Biochemist: The target is a putative DNA binding domain, an excisionase family protein from Micrococcaceae.

Target sequence: MDGSKAIDPKEAETVDNYTKPQQRWQNEAMPRFLTLADVAEQLQINSPQAYALVRSGELKAIQVGGRGQWRIEEKMLEQYIEDRYAEASRMIQEAKSKTSQP

Starting nanobody sequence: QVQLVETGGGLVQAGGSLRLSCATSGFTHIIFIEGWYRQAPGKERELVASIDAKGVTNYADSVKGRFTISRDNAKNTISLEMNSLKPDDTAVYYCNIISLGFGLEQNWGQGTQVTVSS

Folding the sequences together gives this model.
Amino acid sequence: MDGSKAIDPKEAETVDNYTKPQQRWQNEAMPRFLTLADVAEQLQINSPQAYALVRSGELKAIQVGGRGQWRIEEKMLEQYIEDRYAEASRMIQEAKSKTSQP
Amino acid sequence: QVQLVETGGGLVQAGGSLRLSCATSGFTHIIFIEGWYRQAPGKERELVASIDAKGVTNYADSVKGRFTISRDNAKNTISLEMNSLKPDDTAVYYCNIISLGFGLEQNWGQGTQVTVSS
């Protein structure tokens, strides 16, 4: 949890001399963005694995700033987790079909 | 370094009961399924029961109503209570964890023998 949980003003918005506070207020439902380190911690996976998820598109993410840092909206992490449980459900149903006695 | 250790197997008369336990260690995943599988001589390993991280259970038709899977998160154990045992339940029983946070990874215990005599 050493990574920043808050949106870095520079990385969340590239123009600090603009009316950024009013724009964020008007956008209601301010999504919380996570770093790759946050994702790794929440999923209990290592950093290379978290990076692979965003690179493959399995975990929807954006790159921000000129440095291309990854940011993941919390809703996308929640969707990834739900998709994983859906896959698990399919695996179990297939396994039950194989163990049914004809 | 996930490790699973099964205990509680043994010899029991038909109609009897056994309780298997699986101690887990090195496991910190958030998205996972735990389960019990069994393998009789000359047969393929088959699902017996599963319980996911949310506590949703599933059972093979052949054991439904007789077996109960449960998890104790405080003790890092899962258990299989087996009642009304039949000779056909004779097998090596394996504890399993499927981790789903990244890809799919399975970890298995060494197995414990259950023998049901007629």

Structural biologist: All the structures and binding changes we discuss are computational predictions, not experimental observations.

Biochemist: Numbering each chain sequentially, what does p.Phe102Leu do in the nanobody's CDR3?

Structural biologist: It scores below the starting design, which remains the current lead. Phe102 rests against target Gln49, Ala52 and Leu53. Leucine loses Ala52, although its backbone gains a hydrogen bond to target Tyr80. The pose also shifts, with binder Phe32 replacing Ile31 against target Tyr85. The smaller side chain may cover the patch less well.

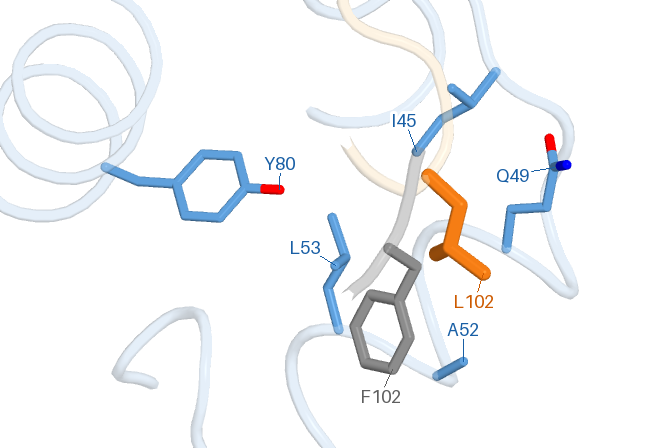
p.Phe102Leu near target Gln49, Ala52, Leu53 and Tyr80, with the old side chain gray, the new one orange and target residues blue. In every panel, a dashed line is a polar contact in that particular model; the text follows the consensus of the predictions, so the two can differ.

Biochemist: What about p.Phe102Glu + p.Gly103His, in the same loop?

Structural biologist: Predicted binding is reduced. Glu102 also trades target Ala52 for a backbone hydrogen bond to Tyr80, and the pose moves. His103 loses glycine's backbone hydrogen bond to target Arg84 and only grazes Glu58. A charge beside the target's hydrophobic Leu53 could be costly, but either mutation may be responsible.

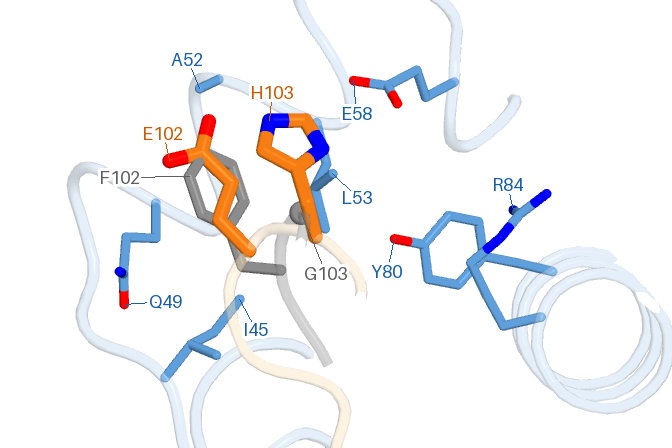
p.Phe102Glu + p.Gly103His with target Gln49, Leu53, Glu58, Tyr80 and Arg84.

Biochemist: How does p.Leu100Arg + p.Gly103Ser fare?

Structural biologist: It scores far below the current lead. In CDR3, Leu100 lies against target Arg84 and Ala88, and both original residues make backbone hydrogen bonds to Arg84. The mutant cannot be placed reliably, so repulsion between the two arginines is only a guess.

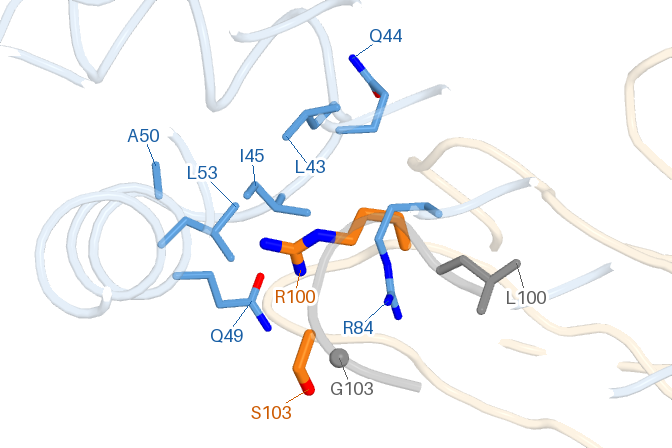
p.Leu100Arg + p.Gly103Ser laid onto the earlier design's pose, near target Leu43, Gln49, Leu53 and Arg84.

Biochemist: And p.Lys54Leu + p.Gly101Gln?

Structural biologist: The predicted effect is strongly negative. In the current lead, Lys54 of CDR2 touches target Tyr85, and the backbone of Gly101 in CDR3 hydrogen-bonds to target Tyr80. No dependable pose emerges for the mutant, so contacts cannot tell us whether losing the charge or the flexible glycine matters more.

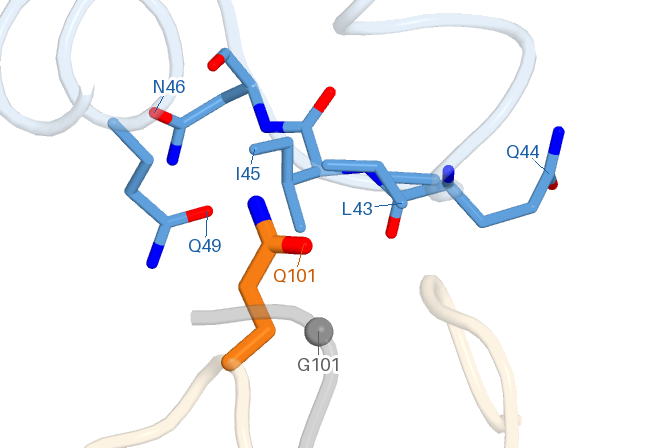
p.Gly101Gln laid onto the earlier design's pose, near target Leu43, Gln44, Ile45 and Gln49.

Biochemist: What happens with p.Gly103Leu alone?

Structural biologist: It is expected to hurt. The backbone hydrogen bond to target Arg84 gives way to a glancing contact, although framework Leu47 of the binder gains target Ile92. Leucine seems to give up a polar interaction without finding a hydrophobic surface in return.

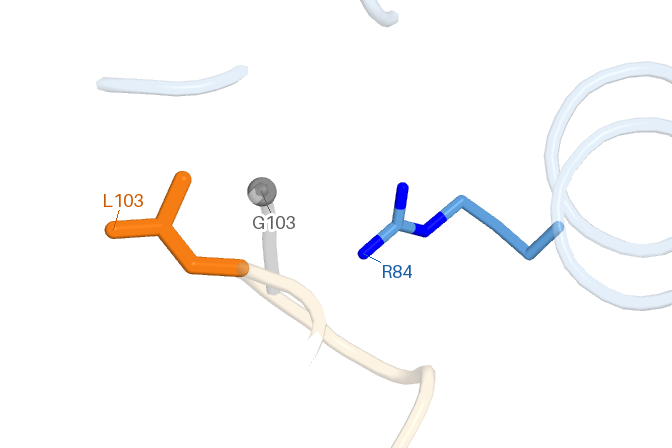
p.Gly103Leu beside target Arg84.

Biochemist: In CDR1, what does p.Phe32Ile do?

Structural biologist: The modelled interface improves, and this mutant becomes the current lead. Phe32 only brushes target Tyr85, whereas isoleucine settles against it, suggesting that a smaller aliphatic group fits this helix better. Elsewhere, binder Leu104 gains target Arg84 and Ala88, binder Leu100 exchanges target Ala88 for Tyr80, and binder Ile31 leaves target Ile81 and Tyr85.

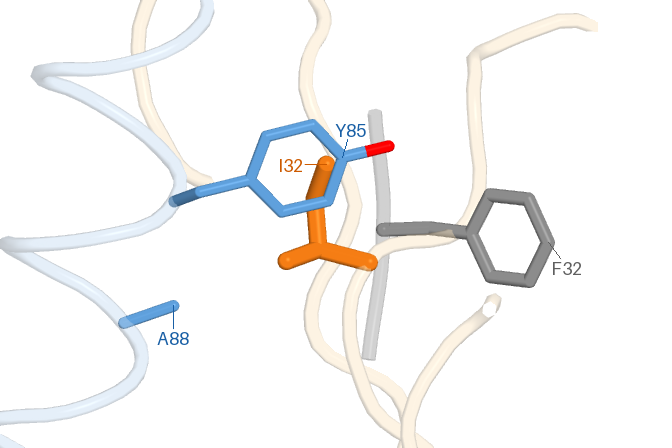
p.Phe32Ile with target Tyr85 and Ala88.

Biochemist: On that background, what of p.Ile33Asn + p.Tyr59Lys?

Structural biologist: The predicted effect is negative. Ile33 in CDR1 contacts target Ala88 and Ile92, while asparagine keeps only Ile92. Position 59 in CDR2 hardly reaches target Lys96 with either residue. A polar amide may suit that hydrophobic patch poorly, though the mutations are not separated.

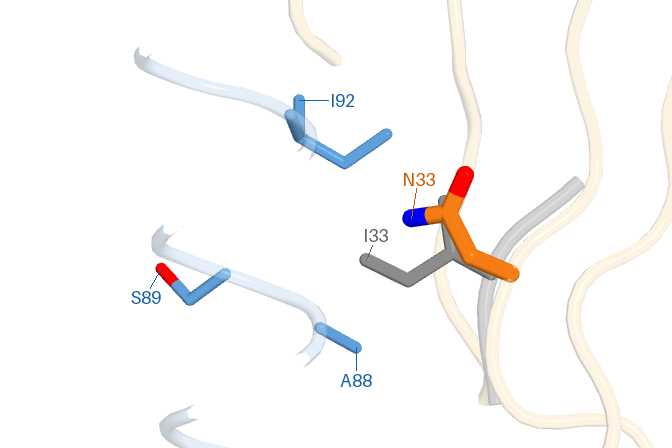
p.Ile33Asn with target Ala88, Ser89 and Ile92.

Biochemist: How about p.Ile30Pro in CDR1?

Structural biologist: That scores below the current lead. Ile30 sits against target Leu43, but proline merely skims it and Gln42. Binder Leu100 picks up Leu43, apparently without compensating. Proline's shorter reach or its constrained backbone could account for this.

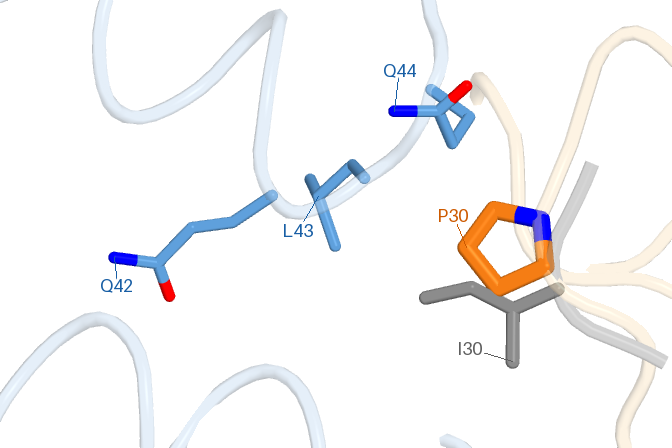
p.Ile30Pro near target Gln42, Leu43 and Gln44.

Biochemist: And p.Phe102Trp + p.Leu104Ile in CDR3?

Structural biologist: Predicted binding is greatly reduced. Tryptophan retains phenylalanine's target partners, Gln49, Ala52 and Leu53. Ile104 keeps target Arg84 and Glu87 while swapping Ala88 for Met91. Such modest contact changes do not explain so large a drop.

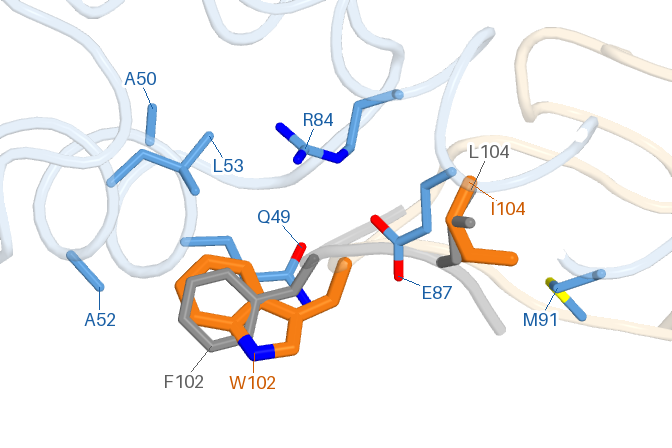
p.Phe102Trp + p.Leu104Ile with target Gln49, Ala52, Leu53, Arg84, Glu87 and Met91.

Biochemist: What does p.Gly103Ala give?

Structural biologist: Predicted binding is essentially unchanged, and the current lead keeps glycine. Here Gly103 only grazes target Tyr80, and alanine finds no steady partner. Binder Leu100 loses target Tyr80 and binder Leu104 loses target Arg84, seemingly at little cost.

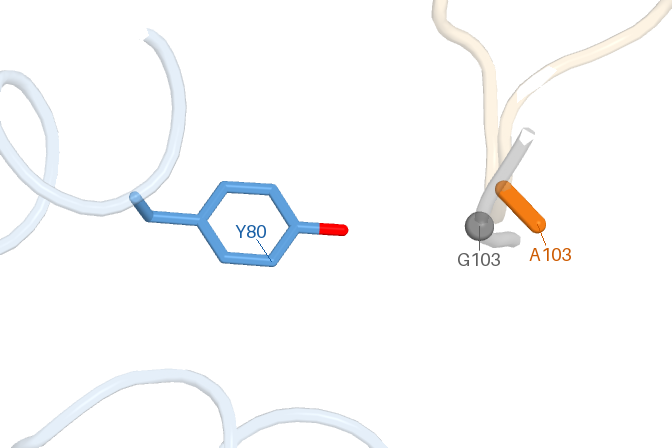
p.Gly103Ala near target Tyr80.

Biochemist: What about p.Leu104Trp?

Structural biologist: It is expected to hurt badly. Leu104 lies along the target helix at Arg84, Glu87 and Ala88. The bulky indole may not fit there, but the mutant's placement is too uncertain to show that.

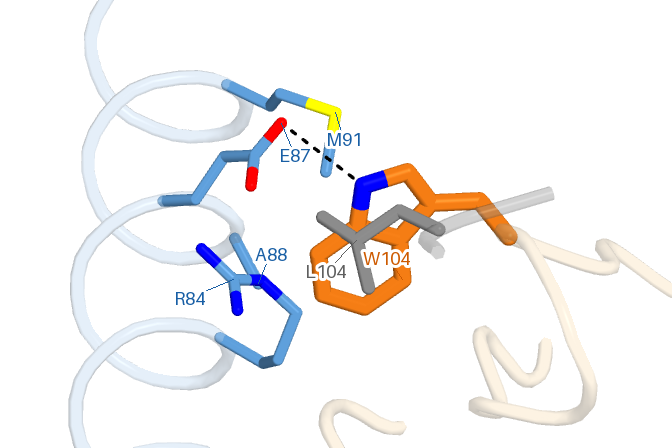
p.Leu104Trp with target Arg84, Glu87, Ala88 and Met91.

Biochemist: How does p.Ile33Val + p.Gly103Arg compare?

Structural biologist: It scores above the current lead, and both mutations are carried forward. Arg103 replaces a marginal contact with target Tyr80 by a salt bridge to target Glu58, while the backbone of binder Phe102 gains a hydrogen bond to Tyr80. Val33 loses target Ala88 but keeps Ile92, as asparagine does, yet stays hydrophobic. The charge pair is a plausible source of the gain, though neither mutation is isolated.

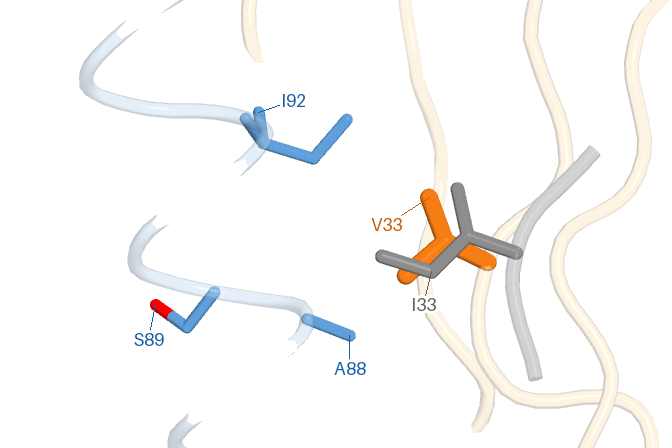
p.Ile33Val with target Ala88, Ser89 and Ile92.

Biochemist: In CDR2, what is the effect of p.Ala53Leu?

Structural biologist: The modelled interface deteriorates sharply. Leucine makes fuller contact with target Tyr85 than alanine does, but binder His29 loses its packing and hydrogen bond with target Gln44, and binder Ile32 loses target Ala88. I infer that the added bulk unseats CDR1, so a local gain costs contacts elsewhere.

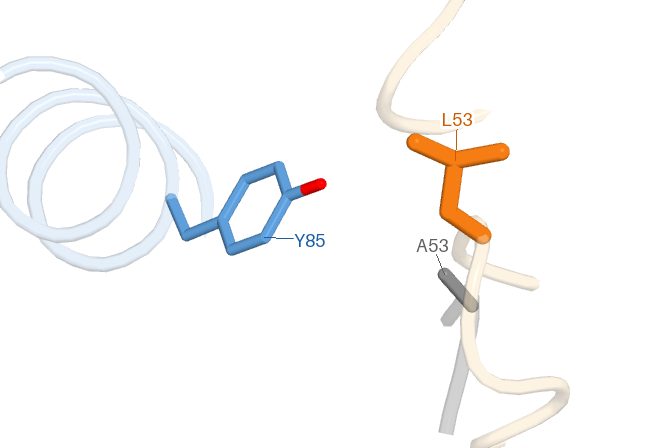
p.Ala53Leu beside target Tyr85.

Biochemist: And p.Ile32Leu in CDR1?

Structural biologist: The predicted effect is positive, making this the current lead. Leucine keeps target Tyr85 and Ala88 and adds Arg84, perhaps because branching farther from the backbone fits better. Binder Ile30 now meets target Ile81, and binder Lys54 forms a salt bridge with target Glu82. In exchange, Leu100 and Phe102 in CDR3 release target Tyr80, and Leu104 releases target Arg84.

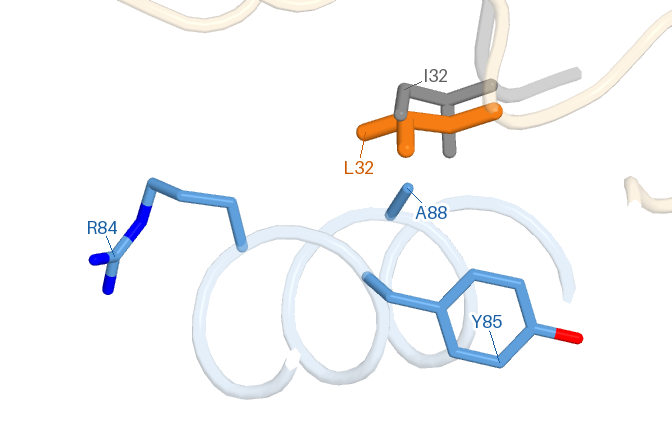
p.Ile32Leu with target Arg84, Tyr85 and Ala88.

Biochemist: What does p.Leu100Met do in CDR3?

Structural biologist: This mutant scores far below the current lead. Methionine keeps target Arg84 and reaches Ile81, and binder Leu104 regains Arg84. However, binder Ile30 loses Ile81, and binder His29 no longer packs against target Gln44. The longer side chain may compete with CDR1 for space.

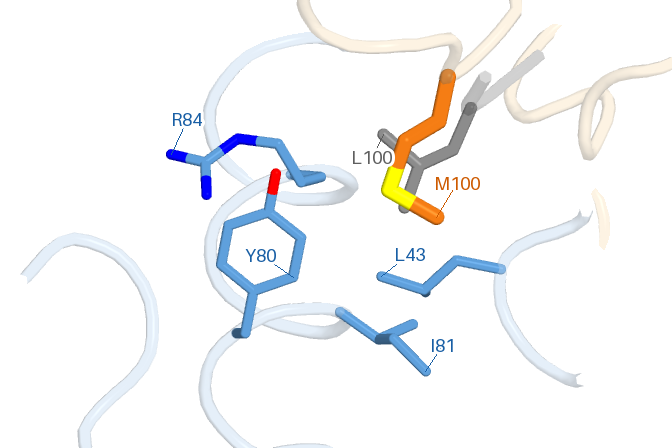
p.Leu100Met with target Leu43, Tyr80, Ile81 and Arg84.

Biochemist: How about p.Lys54Tyr + p.Val56Thr in CDR2?

Structural biologist: The pair is expected to hurt. Tyrosine stays against target Tyr85 but cannot keep lysine's salt bridge to Glu82. Position 56 has no stable target contact either way, and binder Thr28 gains target Gln44. The lost charge is the likelier cause, although Thr56 could contribute.

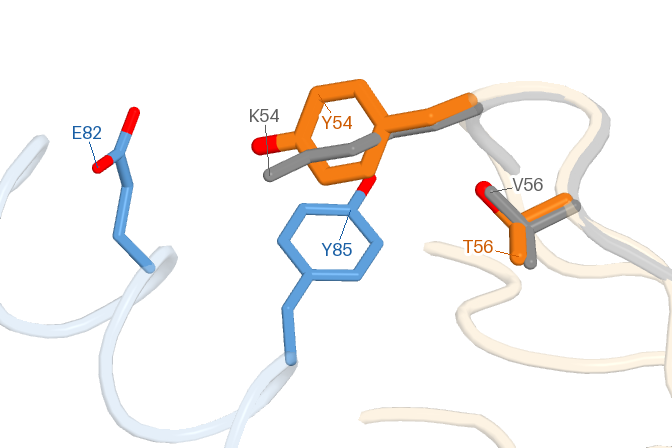
p.Lys54Tyr + p.Val56Thr with target Glu82 and Tyr85.

Biochemist: What happens with p.His29Thr in CDR1?

Structural biologist: Predicted binding is much reduced. His29 leans on target Gln44 and hydrogen-bonds to its backbone, whereas threonine scarcely touches it, probably being too short. Binder Ile30 also moves from target Ile81 to Leu43, and binder Leu104 loses target Ala88.

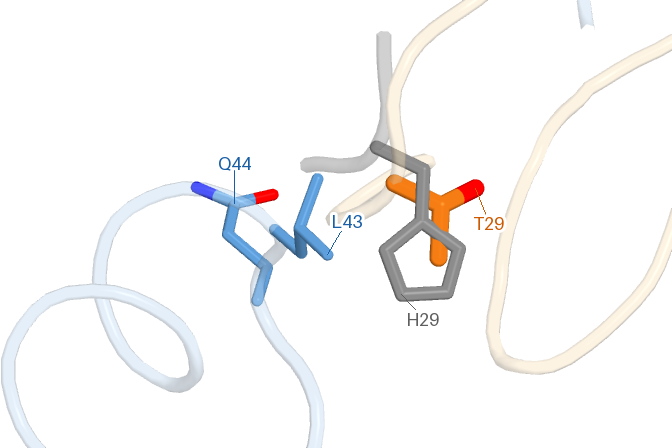
p.His29Thr near target Leu43 and Gln44.

Biochemist: And p.Ile98Glu in CDR3?

Structural biologist: Its predicted effect is strongly negative. Ile98 makes only light contact with target Ala88, Met91 and Ile92. Glutamate sits more closely against Ala88 and Met91, while binder Gln106 loses Met91. Placing a carboxylate on this nonpolar surface probably strips away its water without supplying a charged partner.

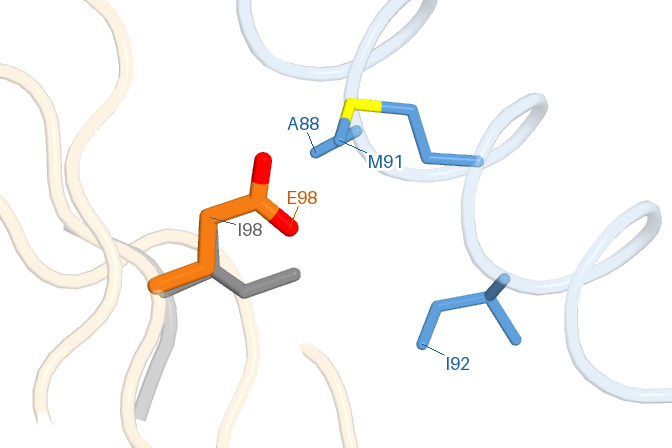
p.Ile98Glu with target Ala88, Met91 and Ile92.

Biochemist: What does p.Lys54Trp do in CDR2?

Structural biologist: The modelled interface deteriorates greatly. Tryptophan preserves contact with target Tyr85 but loses the salt bridge to Glu82, while binder Leu100 regains target Tyr80. Together with the tyrosine mutant, this suggests that aromatic packing cannot replace lysine's charge.

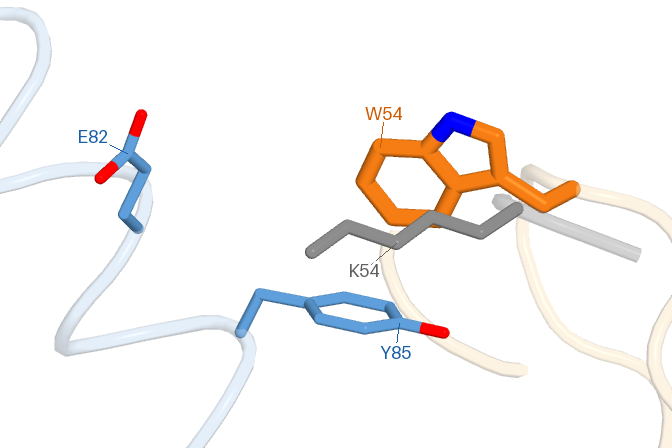
p.Lys54Trp with target Glu82 and Tyr85.

Biochemist: Which design comes out best overall?

Structural biologist: The one carrying p.Phe32Leu + p.Ile33Val + p.Gly103Arg relative to the start. It scores far above the starting nanobody, and its interface is predicted with confidence.

Final sequence: QVQLVETGGGLVQAGGSLRLSCATSGFTHIILVEGWYRQAPGKERELVASIDAKGVTNYADSVKGRFTISRDNAKNTISLEMNSLKPDDTAVYYCNIISLGFRLEQNWGQGTQVTVSS

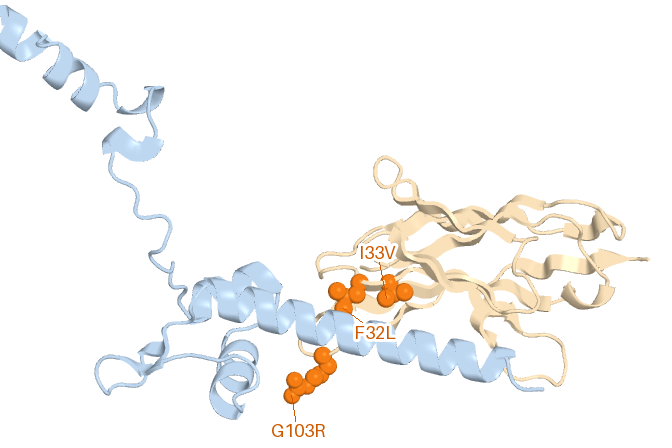
The whole final complex, with the target pale blue, the binder pale orange and side chains that differ from the start as orange spheres.

Biochemist: So what does this target want from a binder?

Structural biologist: The predictions favor moderately sized aliphatic side chains along the target helix: binder Leu32 against Arg84, Tyr85 and Ala88, Val33 against Ile92, Ile30 against Ile81, Leu100 against Arg84, and Leu104 against Glu87 and Ala88. Binder Phe102 covers the separate target patch of Gln49, Ala52 and Leu53.

Around that packing, they favor specific polar partners. The binder's positive Lys54 and Arg103 pair with target Glu82 and Glu58, respectively, and its His29 reaches the backbone of target Gln44.

They argue against extra bulk at binder positions 53 and 104, methionine at 100, a negative charge at 98, proline at 30, threonine at 29, leucine at 102 or 103, and removing the charge at 54. Paired mutations also cast doubt on polar residues at 33 and 102 and on replacing Gly101. Closer contact at one position is not enough, particularly when it comes at the expense of CDR1's modelled hold on the target.